# Tuning a minibinder against a phage-related protein

The target is a phage-related protein from Gammaproteobacteria, possibly a single domain of it.

Target sequence: MTIKLAPLEFSGHPGPIKLFNVTPLSWKIFKCFSDEHPESNFHDDIKELPASEKSKARTLFWTLGQKCESGTPLVDMYHGDLLHQACEYSYTNQKGGHVVDKIWRIRQGDLRLYFIYLSDKRIALLHLWEKRQDKLSSSEENKLQKLAEAVAKSEDNP

Starting binder sequence: SEAERREAAREILAANGLPGAEFFIDEDPEGYVYVWAKKDNILFLFRYPKAEFERRVREVRRRRQ

In silico complex, binder last:
């Protein structure tokens, strides 16, 4: 399975005003998709939310875009209640080494956005889920771990 | 009408390099209109002051009459 990344873009066009000042130091935000999921699209998921949940999604994504501008680690820009490690994942890199890394979660109300860091100031978004319980189920955790492993392997350079 | 609002959003997107993008309009009662758009697996979020968006809608209405 080959995982691909597609960028997320933020734009504010009531005229010539720049919305965010993206630089080489900024975090670049991507979503994941694959041949099994040829189009994984937060757009469609958000479109179907009730209005109150759309409001939370707007805040979640807009705030993420703003905070990515500086390139500061996101843990330093969110309260720990909103952003923290959700679980770990592991993979074997191209050199045969065992790598263990973190899957992170950002919360906005009952919405949870899961992501991993990649090289070159990139963030790969995995899933946006509505929280039903305080912690991930084993099934949810396994789903995140399998996707994170696939993304990390796909982006691993020698 | 909703049709006029969708036409306004489509014109805004086309003017910003996104002709034919799939989109939906997401209005905050407190003063902004958001347009969530996608093209080529890229997600775009636009924010427009409500007054400016409504002006565009009125321009569409005028042209279609």
């Amino acid at each position: 399975m080959t995982i691909k990344l597609a960028p997320l873009e933020f734009s504010g066009h009531p005229g010539p005003i720049k919305l965010f000042n993206v630089t080489p130091l900024s975090w670049k935000i991507f979503k994941c998709f694959s041949d099994e999921h040829p189009e994984s699209n937060f757009h469609d998921d958000i479109k179907e939310l009730p209005a109150s949940e759309k409001s939370k999604a707007r805040t979640l994504f807009w705030t993420l875009g703003q905070k990515c501008e500086s390139g500061t680690p996101l843990v330093d820009m969110y309260h720990g209640d909103l952003l923290h490690q959700a679980c770990e994942y592991s993979y074997t890199n191209q050199k045969g080494g065992h790598v263990v890394d973190k899957i992170w979660r950002i919360r906005q109300g009952d919405l949870r956005l899961y992501f991993i860091y990649l090289s070159d100031k990139r963030i790969a978004l995995l899933h946006l889920w509505e929280k039903r319980q305080d912690k991930l189920s084993s099934s949810e955790e396994n789903k995140l771990q399998k996707l994170a492993e696939a993304v990390a392997k796909s982006e691993d350079n020698p | 009408s909703e049709a006029e609002r969708r036409e306004a959003a489509r014109e805004i997107l086309a003017a910003n390099g996104l002709p034919g993008a799939e989109f939906f309009i997401d209005e905050d009662p407190e003063g902004y209109v958001y347009v969530w758009a996608k093209k080529d697996n890229i997600l775009f979020l636009f924010r427009y002051p409500k007054a400016e968006f409504e002006r565009r809608v009125r321009e569409v209405r005028r042209r279609r009459q």

Every structure and binding effect described here is a computer prediction, not a laboratory result.

1. Q: What does F24M/L45N do to the starting binder's first and third strands? A: The modelled interaction gets weaker. Neither design settles into a reliable position on the target, so there are no contacts to explain the drop. The start remains the running best.

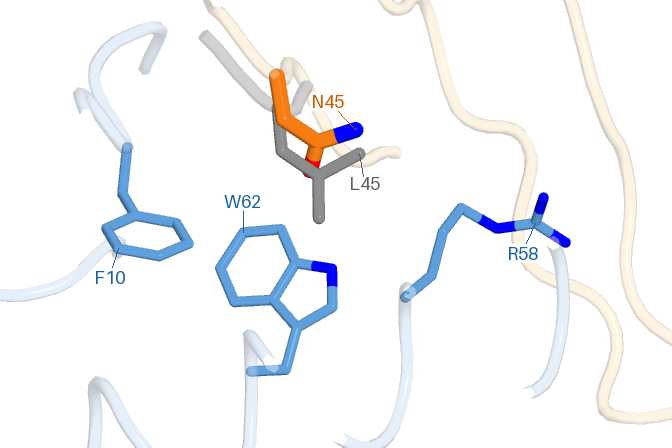
L45N near target F10, R58 and W62, with the old side chain gray, the new one orange and the target's residues blue. The close-ups each come from a single predicted structure, whose polar contacts are dashed; the discussion ignores those that don't recur across predictions.

2. Q: How about N16D/A37V/N41T/L43I, spread over the first helix, two strands and a loop? A: This variant is predicted to be damaging. Its placement is also uncertain, leaving no way to single out a mutation, and it is dropped.

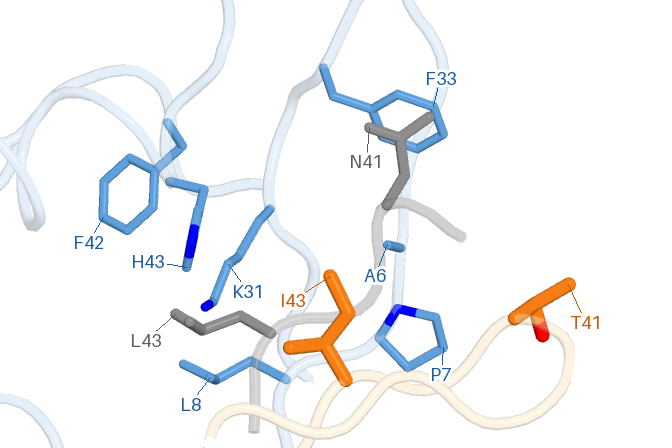
L43I and N41T beside target P7, L8, K31 and F33.

3. Q: What happens with N41H/Y48F, in a loop and the third strand? A: The modelled interaction gets much stronger, and a well-defined complex appears. Binder H41 rests against target F33 and P38 and makes a backbone hydrogen bond with target K31, while binder F48 meets target H13 and P14. Ring-to-ring packing may help at either site, but the two effects cannot be separated. This becomes the running best.

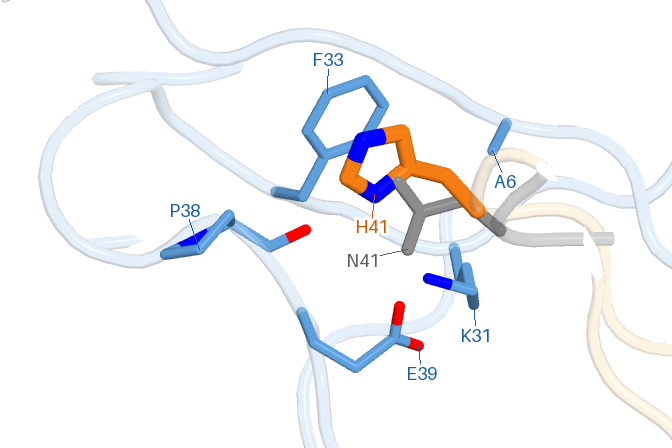
N41H with target K31, F33 and P38.

4. Q: What comes of F23L/F24Y in the first strand? A: The pair is predicted to be very damaging and is discarded. Binder F24 lay against target H43, I46, K47 and K54; tyrosine keeps only K54. Position 23 loses its slight contact with target H43, and binder W36 loses a hydrogen bond to that residue, despite a new salt bridge from binder E22 to target K47. The added hydroxyl may fit poorly, though F23L could contribute.

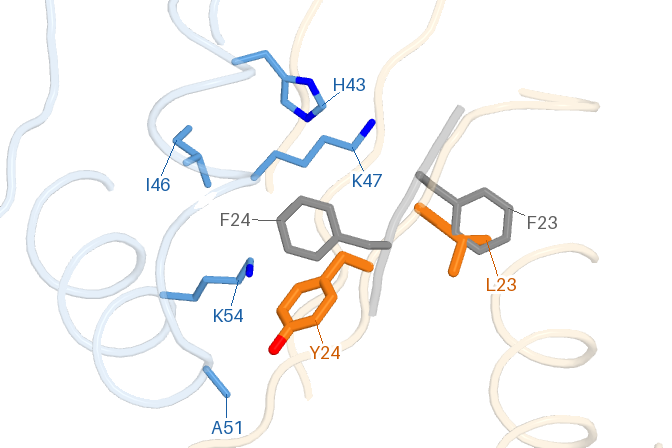
F24Y and F23L near target H43, I46, K47 and K54.

5. Q: What about N16H/Y34W/L45I/R47K, in the first helix and the second and third strands? A: The combination is predicted to be advantageous and becomes the running best. Binder I45 keeps its backbone pairing with target E9 and S11, and adds target F61 to its contacts with F10 and W62. Binder K47 extends the pairing to target H13 and reaches I17. The new W34 covers target R58 and W62 as tyrosine did, and the new H16 grazes target S11. Longer strand pairing and fuller hydrophobic packing plausibly share the credit.

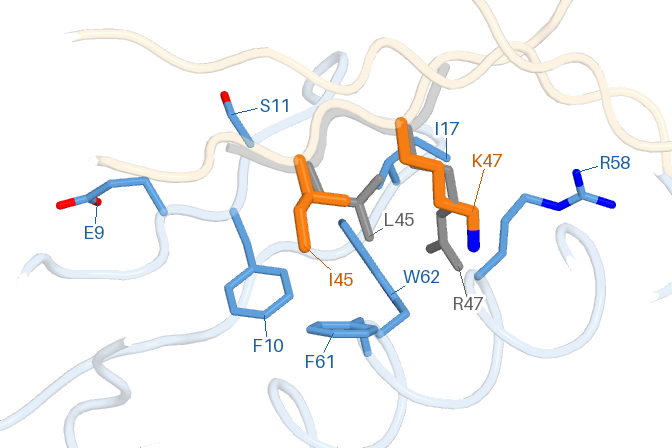
L45I and R47K among target F10, S11, I17, F61 and W62.

6. Q: How does A37Q in the second strand fare? A: The modelled interaction gets far weaker, so alanine stays. It only brushed target H43, yet with glutamine the binder has no dependable placement. That small contact explains little; a larger polar side chain may disturb the binder's own fold.

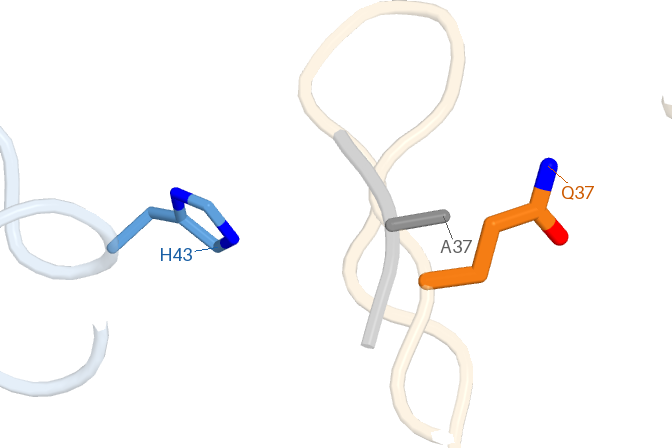
A37Q beside target H43.

7. Q: What is the effect of L43F in the third strand? A: It is predicted to be tolerated, with no clear gain, and the running best keeps leucine. Both residues pair with the backbone of target P7 and E9 and touch L8 and H43. The ring also reaches target F42, I46 and F61, so there appears to be room, but the extra contacts bring no evident reward.

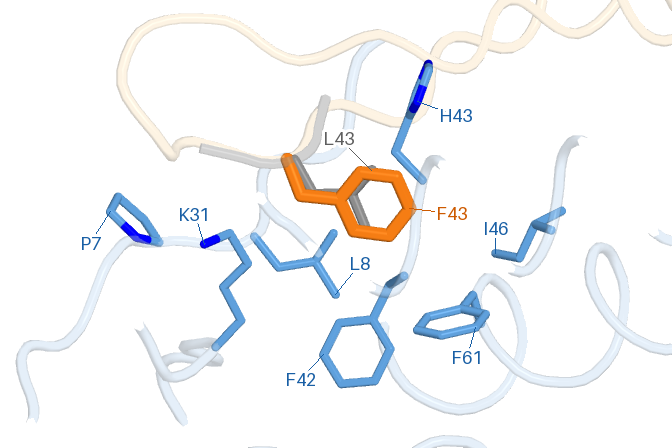
L43F among target L8, F42, H43, I46 and F61.

8. Q: What follows from D28V/K47E, in the first and third strands? A: A much weaker modelled interaction, with no trustworthy arrangement of the complex. Binder D28 had a salt bridge with target R58, which valine cannot make. Binder K47 lay along target I17 and W62, where glutamate offers less hydrocarbon and the opposite charge. Either could matter, and neither is kept.

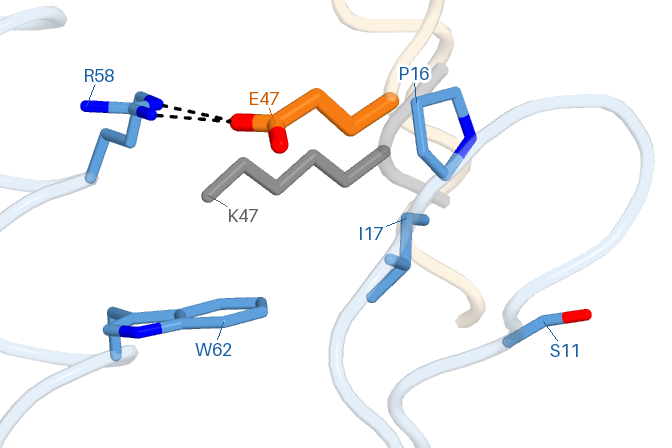
K47E near target S11, I17, R58 and W62.

9. Q: And D26Y alone, in the first strand? A: It is predicted to be highly damaging and is set aside. Binder D26 sat against target K54 and R58, forming a salt bridge with the latter. With tyrosine the docking becomes uncertain, which suggests that this positive patch prefers a small acid to a bulky neutral ring.

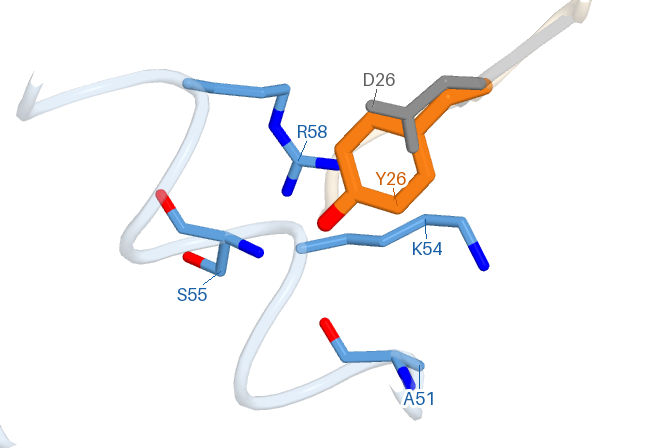
D26Y overlaid on the earlier design's pose, near target K54 and R58.

10. Q: What does E22K/A37K/F44P/E52L do across the three strands and second helix? A: The modelled interaction weakens sharply, and no clear pose survives. Before, binder E22 and A37 touched target H43, binder F44 touched target E9, and binder E52 touched target H13. E22K should relieve repulsion from target D44, but proline could distort the pairing strand, and position 37 again gets a large polar residue. The cause is unresolved, and all four are dropped.

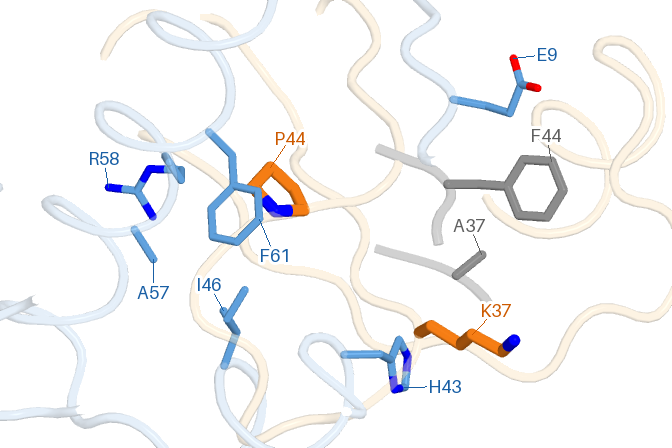
F44P and A37K overlaid on the earlier design's pose, near target E9 and H43.

11. Q: How does the second strand take W36M? A: The mutation is predicted to be severely damaging, so tryptophan stays. Binder W36 spanned target I46, A57, R58 and F61 and made a backbone hydrogen bond with H43. Methionine leaves the binder's position in doubt, probably because a thin, flexible chain cannot replace the broad ring.

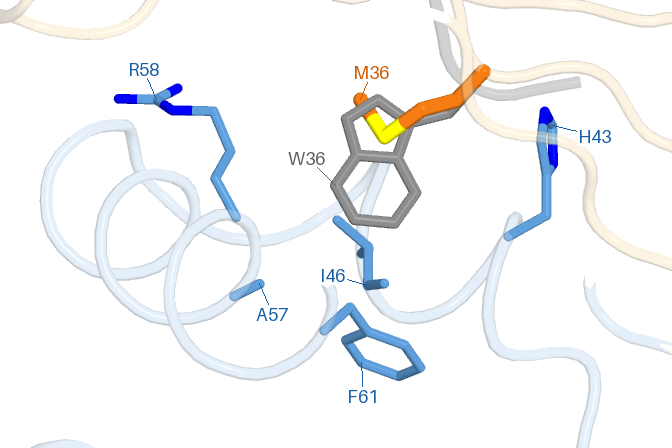
W36M overlaid on the earlier design's pose, among target H43, I46, A57, R58 and F61.

12. Q: What about K47I in the third strand? A: The modelled interaction gets much weaker, and lysine is retained. Isoleucine still pairs with target S11 and touches W62, but trades I17 for L19 and loses the backbone bond to H13. Binder P49 also leaves target H13 and P16. A short, branched side chain seems to suit this end of the strand less than a long, flexible one.

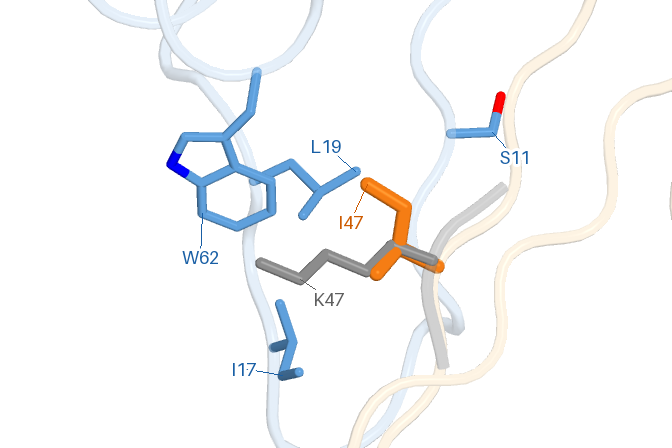
K47I with target S11, I17, L19 and W62.

13. Q: What happens with L43V, also in the third strand? A: Valine is predicted to be very damaging and is not kept. Backbone pairing with target P7 and E9 holds, as does contact with L8, but the side chain exchanges target H43 for K31, and binder W36 loses target A57. Since phenylalanine is tolerated here, valine is probably too short to fill the space.

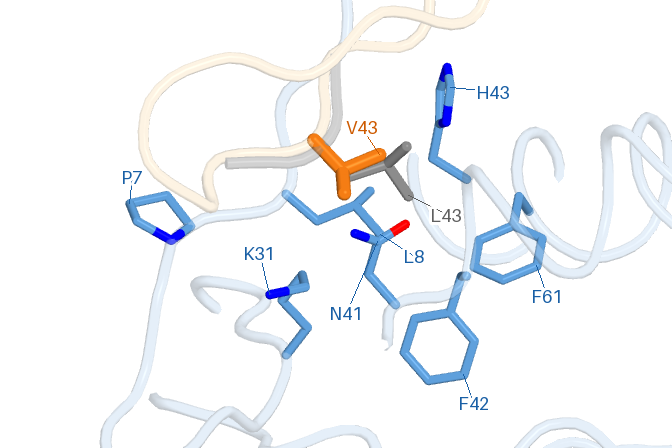
L43V near target P7, L8, K31 and H43.

14. Q: How does E52S in the second helix compare? A: The modelled interaction is essentially unchanged. Glutamate leaned on target H13 and serine only skims it, so this contact seems to contribute little. The running best keeps glutamate.

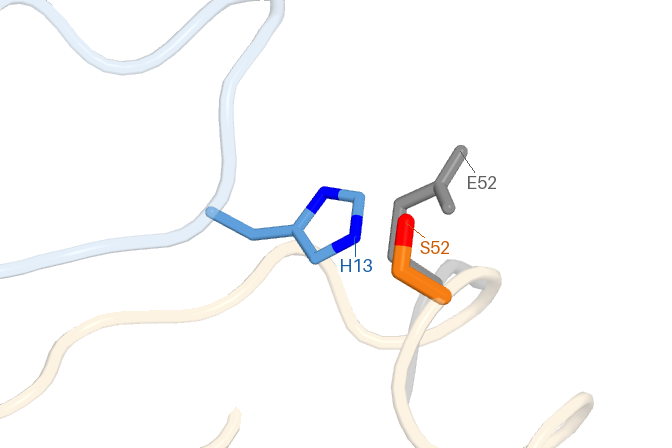
E52S next to target H13.

15. Q: What results from F24N/K38R, in the first and second strands? A: The pair is predicted to be strongly damaging, leaves no convincing pose and is dropped. Binder K38 touched target H43 and formed a salt bridge with D44, which arginine could in principle preserve. Asparagine cannot match binder F24's packing against target H43, I46, K47 and K54, making it the likelier cause, though it is not tested alone.

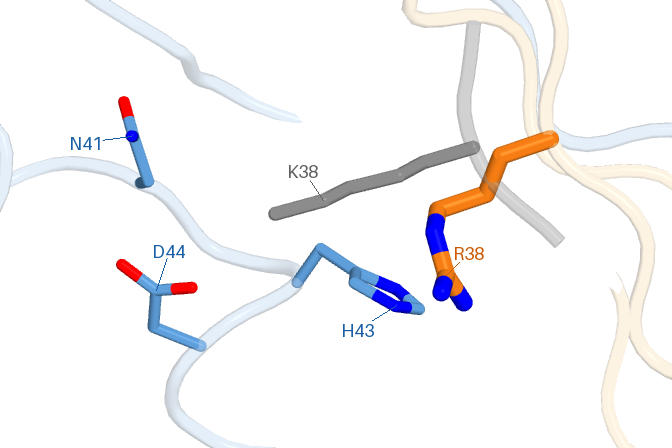
K38R beside target N41, H43 and D44.

16. Q: What does F48S do in the third strand? A: The modelled interaction gets stronger, giving a new running best. Phenylalanine lay against target G12 and H13, whereas serine makes no lasting contact. Binder H16 now hydrogen-bonds to the backbone of target H13 and G15, and binder I12 meets target P14. Removing the ring may let the first helix settle against this loop, outweighing losses that include binder D28's salt bridge with target R58.

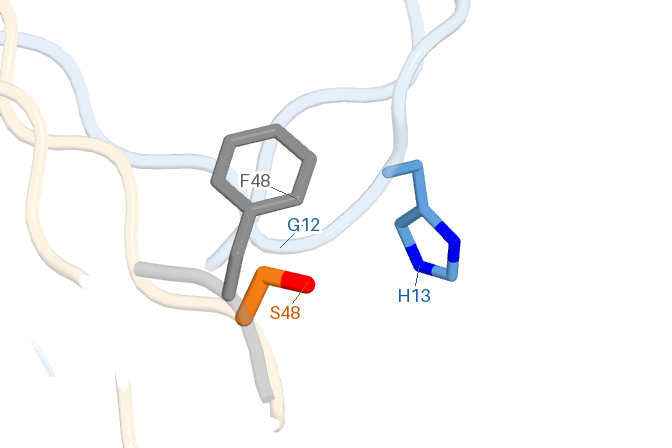
F48S beside target G12 and H13.

17. Q: How about I42P in the third strand? A: A far weaker modelled interaction results, so isoleucine stays. Proline still touches target P7, but the new contacts of binder I12 and H16 with the target loop vanish, while binder Y32 and K47 regain target I17. Proline's rigid backbone may shift the strand, and with it the binder's seating.

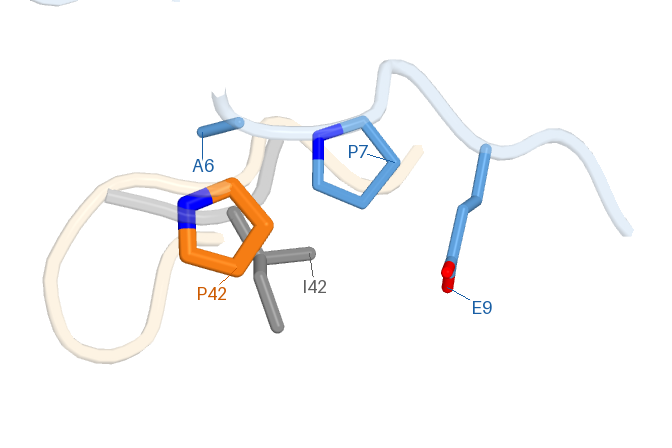
I42P near target A6, P7 and E9.

18. Q: What comes of W34Y/K38F/H41D/K47R, in the second and third strands and the loop between them? A: The set is predicted to be very damaging and is discarded. Binder F38 cannot keep lysine's salt bridge with target D44, and binder H16 loses both hydrogen bonds to the target loop. In the binder, Y34 still covers target R58 and W62, D41 still touches target F33, and R47 adds target H13 and L19. The lost polar bonds are a plausible cause, but no mutation is isolated.

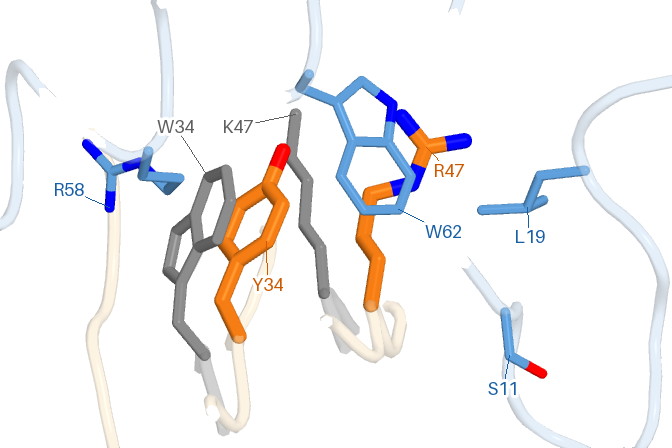
K47R and W34Y with target S11, L19, R58 and W62.

The overall best is variant 16, which carries N16H/Y34W/N41H/L45I/R47K/Y48S relative to the start. Its modelled interaction is far stronger than the starting design's, and its interface is predicted with confidence.

Final binder sequence: SEAERREAAREILAAHGLPGAEFFIDEDPEGYVWVWAKKDHILFIFKSPKAEFERRVREVRRRRQ

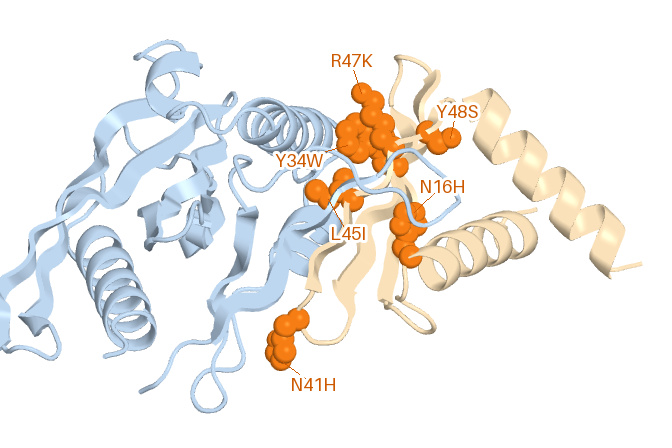
The final complex, with the target pale blue, the binder pale orange and the side chains that differ from the start as orange spheres.

So what does this target want? The predictions favor a binder strand whose positions 43, 45 and 47 pair with the backbone of target P7, E9 and S11. Along that strand they favor leucine or phenylalanine at 43, a hydrophobic residue such as isoleucine at 45 against target F10, F61 and W62, and a long side chain such as lysine at 47.

Against the target's helices, the predictions favor aromatic rings at binder positions 24, 34 and 36, with the clearest evidence for W36. They also favor complementary charges: binder D26 facing target R58 and, less certainly, binder K38 facing target D44. At the edges, binder H41 rests on target F33, and a small residue at 48 appears to let binder H16 bond to the target's H13–G15 loop. Binder position 52 seems permissive.

The models disfavor proline in the pairing strand, smaller side chains at 36 or 43, isoleucine at 47, a bulky ring at 26 and large polar residues at 37.